The target is a DNA-binding phage protein.

Target sequence: MDEALKQMLEQFEAGLRLKAVSVVRQISDETIVYPAELNKKQISKMFGIDPTTFDARFNSHKDFPRIETGGREKYPRDAALKWYNENYMRTGV

Starting antibody Fv, with heavy (H:) and light (L:) chains each numbered sequentially: VH: QVQLVQSGAEVKKPGSSVKVSCKASGYTFTSYYINWVRQAPGQGLEWMGEILIQAGIAYYNEKFKAKATITADKSTSTAYMELSSLRSEDTAVYYCARGLPEDDTTLGYWGQGTTVTVSS VL: DIQMTQSPSSLSASVGDRVTITCRASQDVRKDLNWYQQKPGKAPKLLIYYASSLRSGVPSRFSGSGSGTDFTFTISSLQPEDIATYFCQQDYGLVWTFGGGTKVEIK

Modelled complex:
């Protein structure tokens, strides 16, 4: 697949996903397209929350998807969304 | 080698606007965020916002949301920040910056800075 | 916003001295803290990231430590070329913030 076409398809898919998340949750700021591997700031924004809330509600679970990098944790976008869809009942305070 | 080359110094009157450019080279432009940081004379550093280049979507420090508009042009590998309704307190050096490949939450590569002076 | 309180605001030391700069965050930022060096008229230069990781090419006399709210930056043996202002910066929050800076001079 052409790199330009691949990038356009990824951008389109990410935009659709972000809109779906916004409909399920209250709109916090703005809808953005996210890469396949997210840092903590990015994944927090994707879920419409701050990093403290992300750590408390999501990252507190041992089975929440993570990528070990030897440094800062990264988070697989699609796995995190799948985990949320399957486990949202566990993310309460 | 990663380079961020910014547009030249600007002297502006209050109420006008200015658009600062940041031309990237030496890497895949769409693979990294571009951040904007300002430094008023004799002052510290303030993070203004960032743009996800691939999507063209910016996120702002609320302090600057009404002042700044951050955009990018993928075809020219150039990020922009436009400052509107300029006031004397907008006088500062404005930097663009990009993260390290090993840690994209850092500000590892910096443009040379663009001095914007707002005076009557 | 997460406020970063950096101390001292300035210091003067001799070549070869050990220099210590501290940075305190208004809330727990884990290890999400970076250190920058800025010389007059120049852009900041990243030295330390993720509290203690030394950027490739940065001299080993520079080090960082800490987690949570209290962080330390150390120059083990001050050199003349280390005259600069040093800034801490947290990247934990949605809005990134810098400390007020520490100006380091040689006496």
């Amino acid at each position: 697949m052409d790199e330009a076409l691949k990038q356009m398809l990824e951008q389109f898919e990410a935009g659709l996903r972000l809109k779906a998340v916004s409909v399920v949750r209250q709109i916090s700021d703005e809808t953005i397209v996210y890469p396949a591997e997210l840092n903590k700031k990015q994944i927090s924004k994707m879920f419409g929350i701050d990093p403290t809330t992300f750590d408390a509600r999501f990252n507190s679970h041992k089975d929440f998807p993570r990528i070990e990098t030897g440094g800062r944790e990264k988070y697989p976008r699609d796995a995190a969304l799948k985990w949320y869809n399957e486990n949202y009942m566990r993310t309460g305070v | 080698q990663v380079q961020l080359v910014q547009s030249g110094a600007e002297v502006k009157k209050p109420g006008s606007s200015v658009k600062v450019s940041c031309k990237a080279s030496g890497y895949t432009f769409t693979s990294y965020y571009i951040n904007w940081v300002r430094q008023a004379p004799g002052q510290g550093l303030e993070w203004m916002g960032e743009i996800l280049i691939q999507a063209g979507i910016a996120y702002y420090n609320e302090k600057f949301k009404a002042k700044a508009t951050i955009t990018a042009d993928k075809s020219t590998s150039t990020a922009y920040m436009e400052l509107s309704s300029l006031r004397s307190e907008d006088t500062a050096v404005y930097y663009c910056a990009r993260g390290l490949p090993e840690d994209d939450t850092t500000l590892g590569y910096w443009g040379q800075g663009t001095t914007v002076t707002v005076s009557s | 916003d997460i406020q970063m309180t950096q101390s001292p605001s300035s210091l003067s030391a001799s070549v070869g001295d050990r220099v210590t700069i501290t940075c305190r965050a208004s809330q727990d930022v884990r290890k999400d803290l970076n250190w920058y060096q800025q010389k007059p008229g120049k852009a900041p230069k990243l030295l330390i990231y993720y509290a203690s990781s030394l950027r490739s090419g940065v001299p080993s006399r520079f080090s960082g430590s800490g987690s949570g709210t209290d962080f330390t930056f150390t120059i083990s043996s001050l050199q003349p070329e280390d005259i600069a202002t040093y800034f801490c910066q947290q990247d934990y929050g949605l809005v990134w913030t810098f400390g007020g800076g520490t100006k380091v001079e040689i006496k």

All structures and effects on binding described here came from computation, not measurement.

The first design combined H:Glu50Met and L:Asp91Leu. H:Glu50, in CDR-H2, had formed salt bridges with the target's Lys41 and Lys45, and L:Asp91, in CDR-L3, with the target's Arg72. The design scored far below the parent, the starting antibody, and could not be placed reliably on the target. Hydrophobic replacements probably left those positive charges without partners.

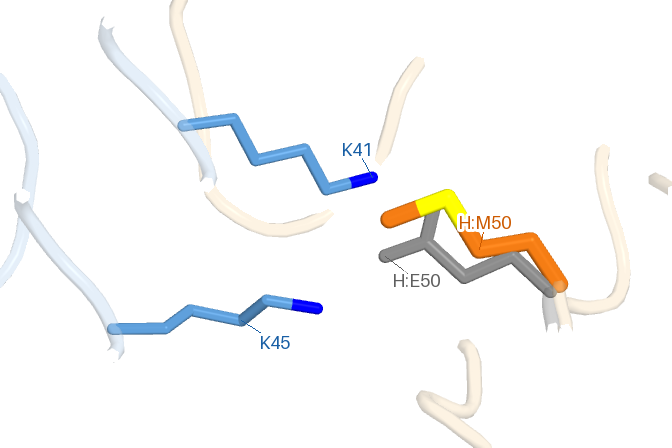
H:Glu50Met is overlaid on the parent's pose near Lys41 and Lys45, with the old side chain gray, the new one orange and target residues blue. Here and below, any dashes link polar atoms that lie close in one sampled model; only those that persist from model to model count as bonds in the text.

Next came H:Thr106Lys and L:Asn34Arg. H:Thr106, in CDR-H3, had only grazed the target's Arg72, while L:Asn34, in CDR-L1, had hydrogen-bonded to it. Predicted affinity decreased sharply, and the binding geometry became uncertain. Both edits added positive charge near an arginine, making repulsion a likely cause.

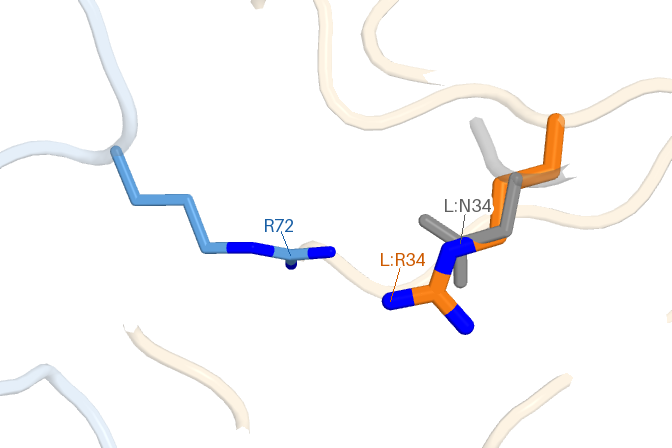
L:Asn34Arg is shown with the target's Arg72.

H:Asp103Gln was paired with H:Thr106Gln. In CDR-H3, H:Asp103 had rested against the target's Arg72 in a salt bridge, whereas H:Thr106 had hardly reached it. This design was predicted to bind far more weakly, with no dependable pose. Glutamine can hydrogen-bond but cannot balance a charge, which may explain the loss.

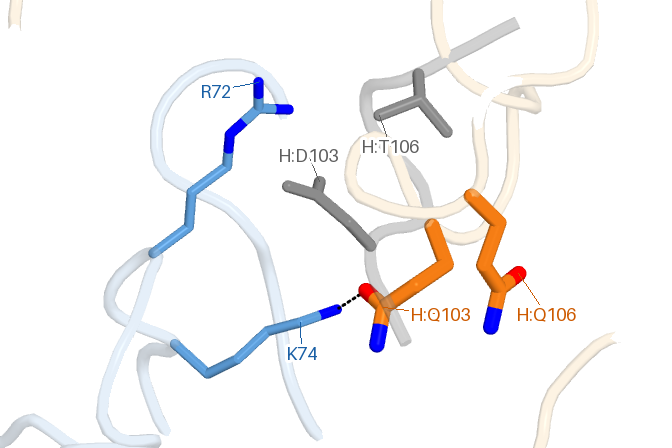
H:Asp103Gln and H:Thr106Gln are shown with the target's Arg72 and Lys74.

H:Glu50Ile and H:Tyr59Met changed the CDR-H2 residues that had, respectively, paired with the target's Lys41 and Lys45 and lain against Lys45. The edits were predicted to weaken binding greatly, and no reliable complex emerged. The lysines had probably lost both a countercharge and a flat aromatic support.

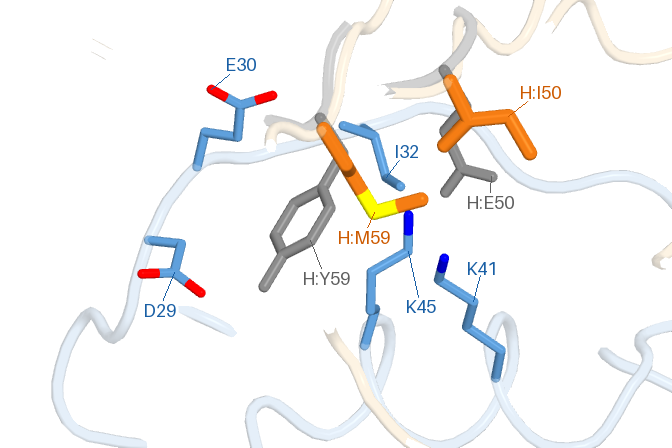
H:Glu50Ile and H:Tyr59Met are overlaid on the parent's pose near the target's Lys41 and Lys45.

L:Tyr50Trp replaced a CDR-L2 ring that had lain against the target's Gly71 and Arg72. The design scored above the parent and took its place. Tryptophan touched the same residues, although H:Thr105 stopped packing against Arg72. The broader indole may have covered this loop better, since glycine leaves its backbone exposed and arginine favors aromatic faces.

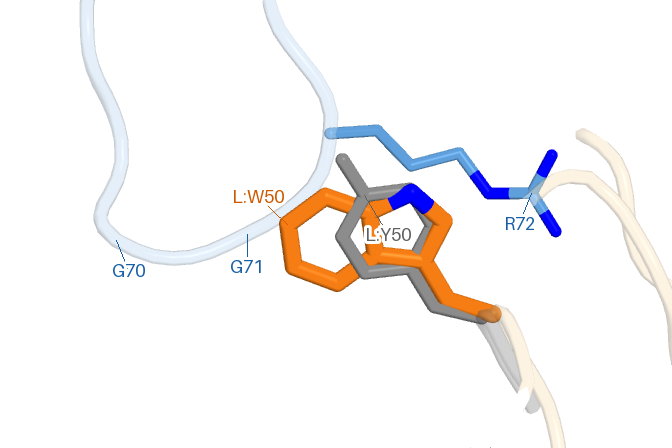
L:Tyr50Trp is shown with the target's Gly70, Gly71 and Arg72.

In CDR-L3, L:Gly93Phe accompanied L:Leu94Lys. L:Gly93 had brushed the target's Lys41 and Pro51. L:Leu94 had nestled among Lys41, Lys45, Asp50 and Pro51, its backbone hydrogen-bonded to Lys41. Predicted affinity decreased greatly, and the pose was unresolved. Phenylalanine may have crowded the loop, or the new lysine may have repelled the target's lysines.

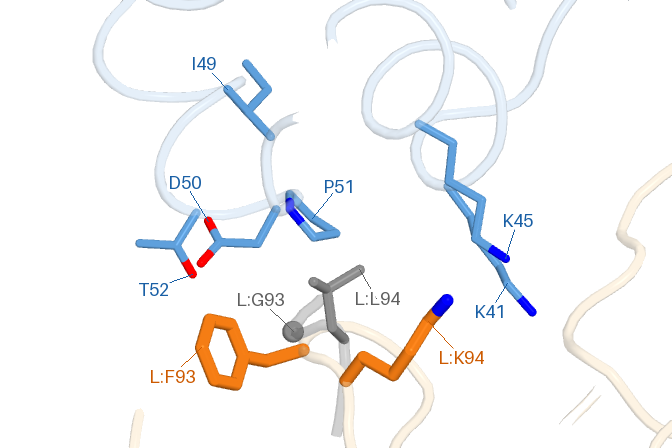
L:Gly93Phe and L:Leu94Lys are shown with target residues including Lys41, Lys45, Asp50 and Pro51.

H:Asp103Asn and L:Asp32Ala, the latter in CDR-L1, each replaced a salt-bridge partner of the target's Arg72. The design scored far below the parent and lacked a trustworthy pose. Asparagine nearly preserves aspartate's shape, so lost charge was a plausible cause, though the alanine alone could have been responsible.

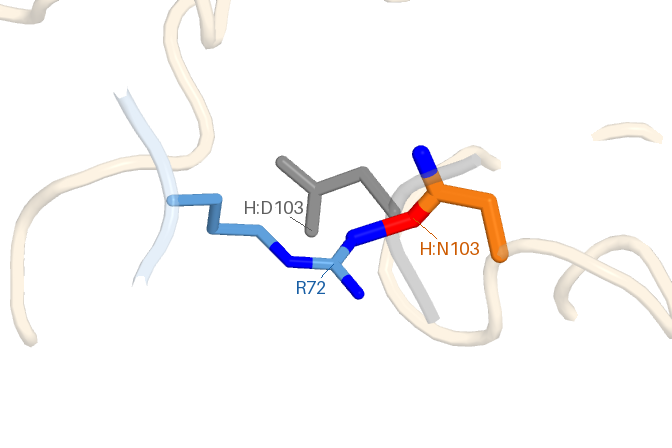
H:Asp103Asn is shown with the target's Arg72.

Another design joined H:Tyr59Asn to L:Gly93Lys. The tyrosine had supported the target's Lys45, and the glycine had lightly touched Lys41 and Pro51. Binding was predicted to weaken greatly, with the antibody's placement left uncertain. Asparagine offered less packing surface, and lysine brought positive charge near Lys41; either could have mattered.

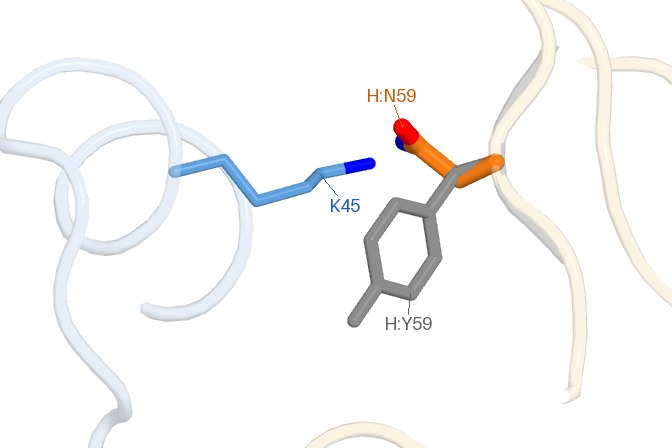
H:Tyr59Asn is overlaid on the parent's pose beside the target's Lys45.

L:Asp32Asn and L:Asp91Gly altered the light-chain aspartates that had formed salt bridges with the target's Arg72. Predicted affinity decreased steeply, and no convincing pose remained. H:Asp103 was still present, but apparently could not hold the arginine without the light chain's acids.

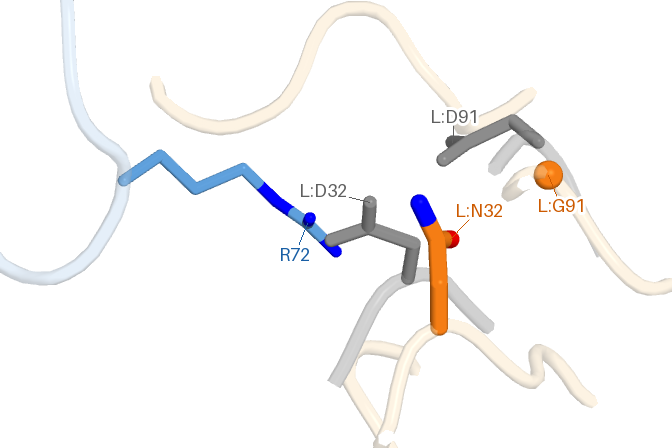
L:Asp32Asn and L:Asp91Gly are shown with the target's Arg72.

H:Leu52Met was combined with L:Tyr92Phe. H:Leu52, in CDR-H2, had touched the target's Val33, while L:Tyr92, in CDR-L3, had packed against Pro51 and hydrogen-bonded to Asp55. The design was predicted to bind far more tightly and became the parent. Methionine now met the target's Tyr34, and phenylalanine kept the Pro51 contact without the hydrogen bond. The flexible methionine may have fitted this hydrophobic loop better, but the pair alone could not show which edit helped.

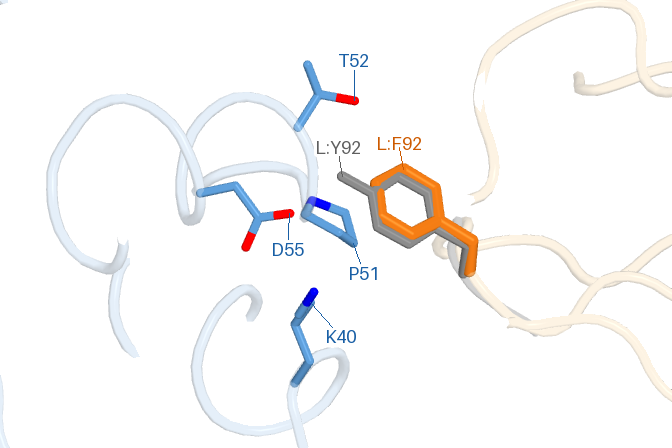
L:Tyr92Phe is shown with the target's Lys40, Pro51, Thr52 and Asp55.

L:Phe92Tyr then restored the hydroxyl to the ring lying against the target's Pro51, with H:Met52 retained. The design scored below the parent, so phenylalanine stayed. Tyrosine touched Pro51 and Thr52 and regained the hydrogen bond to Asp55, so the contacts did not explain the decline. Perhaps that bond failed to repay the cost of stripping water from the polar groups. This reversal showed that phenylalanine itself contributed to the earlier predicted gain.

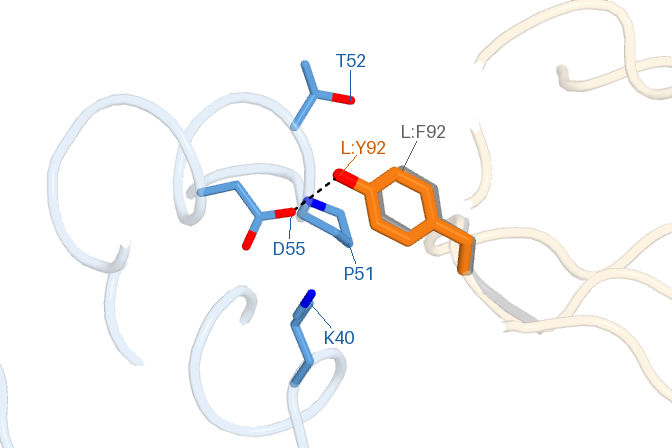
L:Phe92Tyr is shown with the target's Lys40, Pro51, Thr52 and Asp55.

H:Glu50Asp and L:Asp32Gln changed residues that had formed salt bridges, the first with the target's Lys41 and Lys45 and the second with Arg72. The design was predicted to bind much more weakly, and its pose could not be established. Aspartate kept the charge but may have been too short to reach the lysines, while glutamine removed a charge beside Arg72.

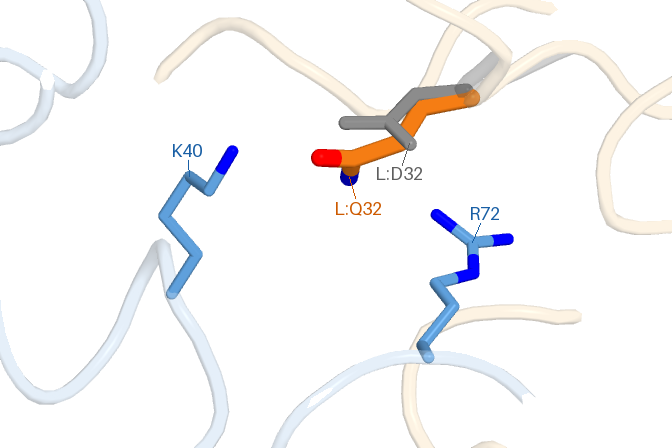
L:Asp32Gln is overlaid on the parent's pose near the target's Lys40 and Arg72.

H:Tyr59Ser and L:Asp91Tyr replaced the ring against the target's Lys45 and an acid paired with Arg72. The design scored far below the parent, without a credible binding arrangement. Serine probably offered Lys45 little support, and tyrosine, like leucine and glycine before it at L:91, could not supply a negative charge.

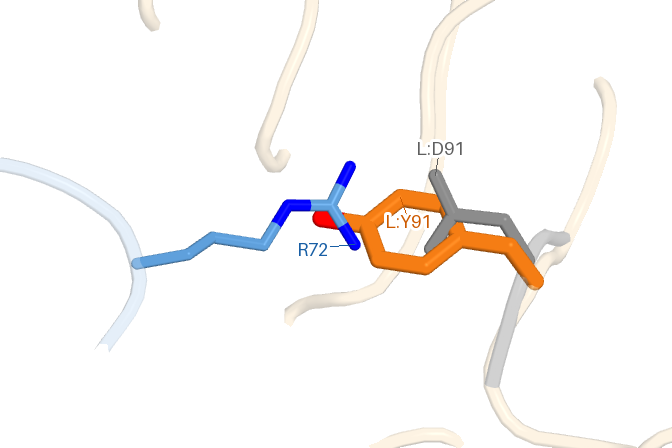
L:Asp91Tyr is overlaid on the parent's pose beside the target's Arg72.

H:Tyr33Asn came with H:Asp104Thr. H:Tyr33, in CDR-H1, had leaned on the target's Gln42. H:Asp104, in CDR-H3, had hydrogen-bonded to Asn39 and formed a salt bridge with Lys74. Predicted affinity decreased greatly. Asparagine scarcely reached Gln42, and threonine kept the Asn39 bond but lost the salt bridge. Either loss could have been responsible.

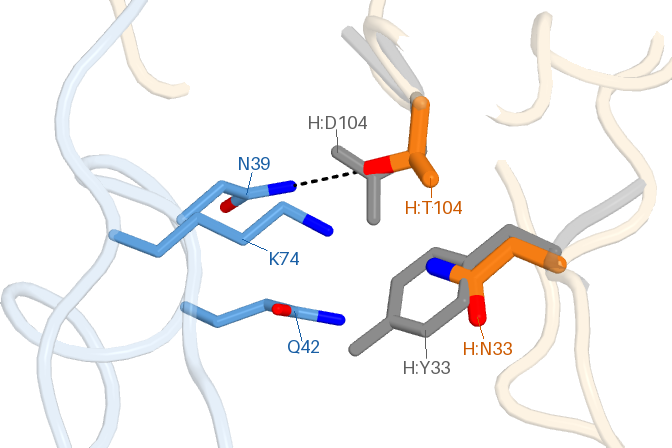
H:Tyr33Asn and H:Asp104Thr are shown with the target's Asn39, Gln42 and Lys74.

H:Tyr33Glu and L:Gly93Ser changed the ring beside the target's Gln42 and the glycine skirting Lys41 and Pro51. The edits were predicted to strengthen binding, and both were kept. Glutamate hydrogen-bonded to Gln42 and formed a salt bridge with Lys45, while serine's contacts remained marginal. Elsewhere, H:Glu50 and L:Leu94 gained packing against Lys41, and L:Asn34 lost its hydrogen bond to Arg72. A long acidic side chain plausibly suited this basic helix, though neither edit was tested alone.

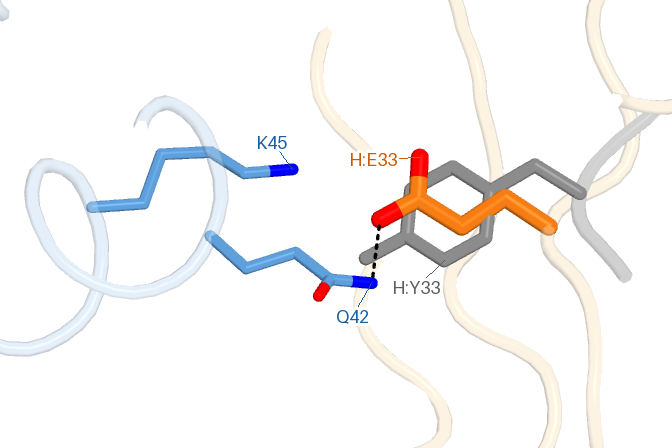
H:Tyr33Glu is shown with the target's Gln42 and Lys45.

This last design was the best overall. It carried H:Tyr33Glu, H:Leu52Met, L:Tyr50Trp, L:Tyr92Phe and L:Gly93Ser, and scored far above the starting antibody with a confidently modelled interface.

Final sequence: VH: QVQLVQSGAEVKKPGSSVKVSCKASGYTFTSYEINWVRQAPGQGLEWMGEIMIQAGIAYYNEKFKAKATITADKSTSTAYMELSSLRSEDTAVYYCARGLPEDDTTLGYWGQGTTVTVSS VL: DIQMTQSPSSLSASVGDRVTITCRASQDVRKDLNWYQQKPGKAPKLLIYWASSLRSGVPSRFSGSGSGTDFTFTISSLQPEDIATYFCQQDFSLVWTFGGGTKVEIK

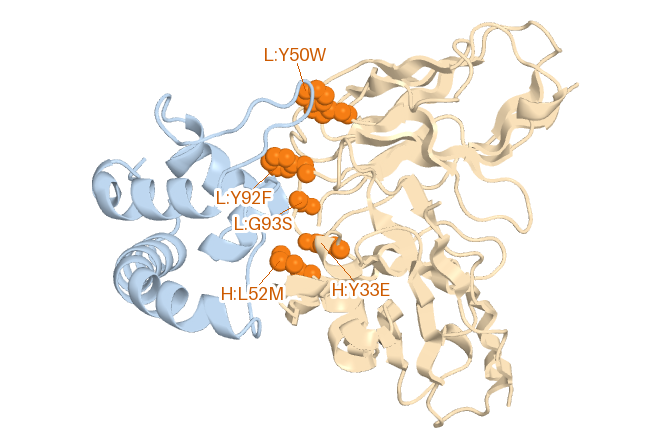
The final complex is shown with the target pale blue, the binder pale orange and the side chains that differ from the start as orange spheres.

Overall, the predictions favored acidic side chains facing the target's basic residues: aspartates at H:103, L:32 and L:91 around Arg72, aspartate at H:104 for Lys74, and glutamates at H:33 and H:50 for the helix bearing Lys41 and Lys45. Around these, the favored packing came from tryptophan at L:50 against Gly71 and Arg72, phenylalanine at L:92 and leucine at L:94 against Pro51, tyrosine at H:59 against Lys45, and methionine at H:52 against Tyr34 and Pro35. A small residue was tolerated at L:93.

The predictions argued against neutralizing those acids, adding positive charge near Arg72 or Lys41, replacing the H:59 ring, or restoring the hydroxyl at L:92. Only the preferences at L:50 and L:92 rested on single edits; the rest were inferred from paired edits and modelled contacts.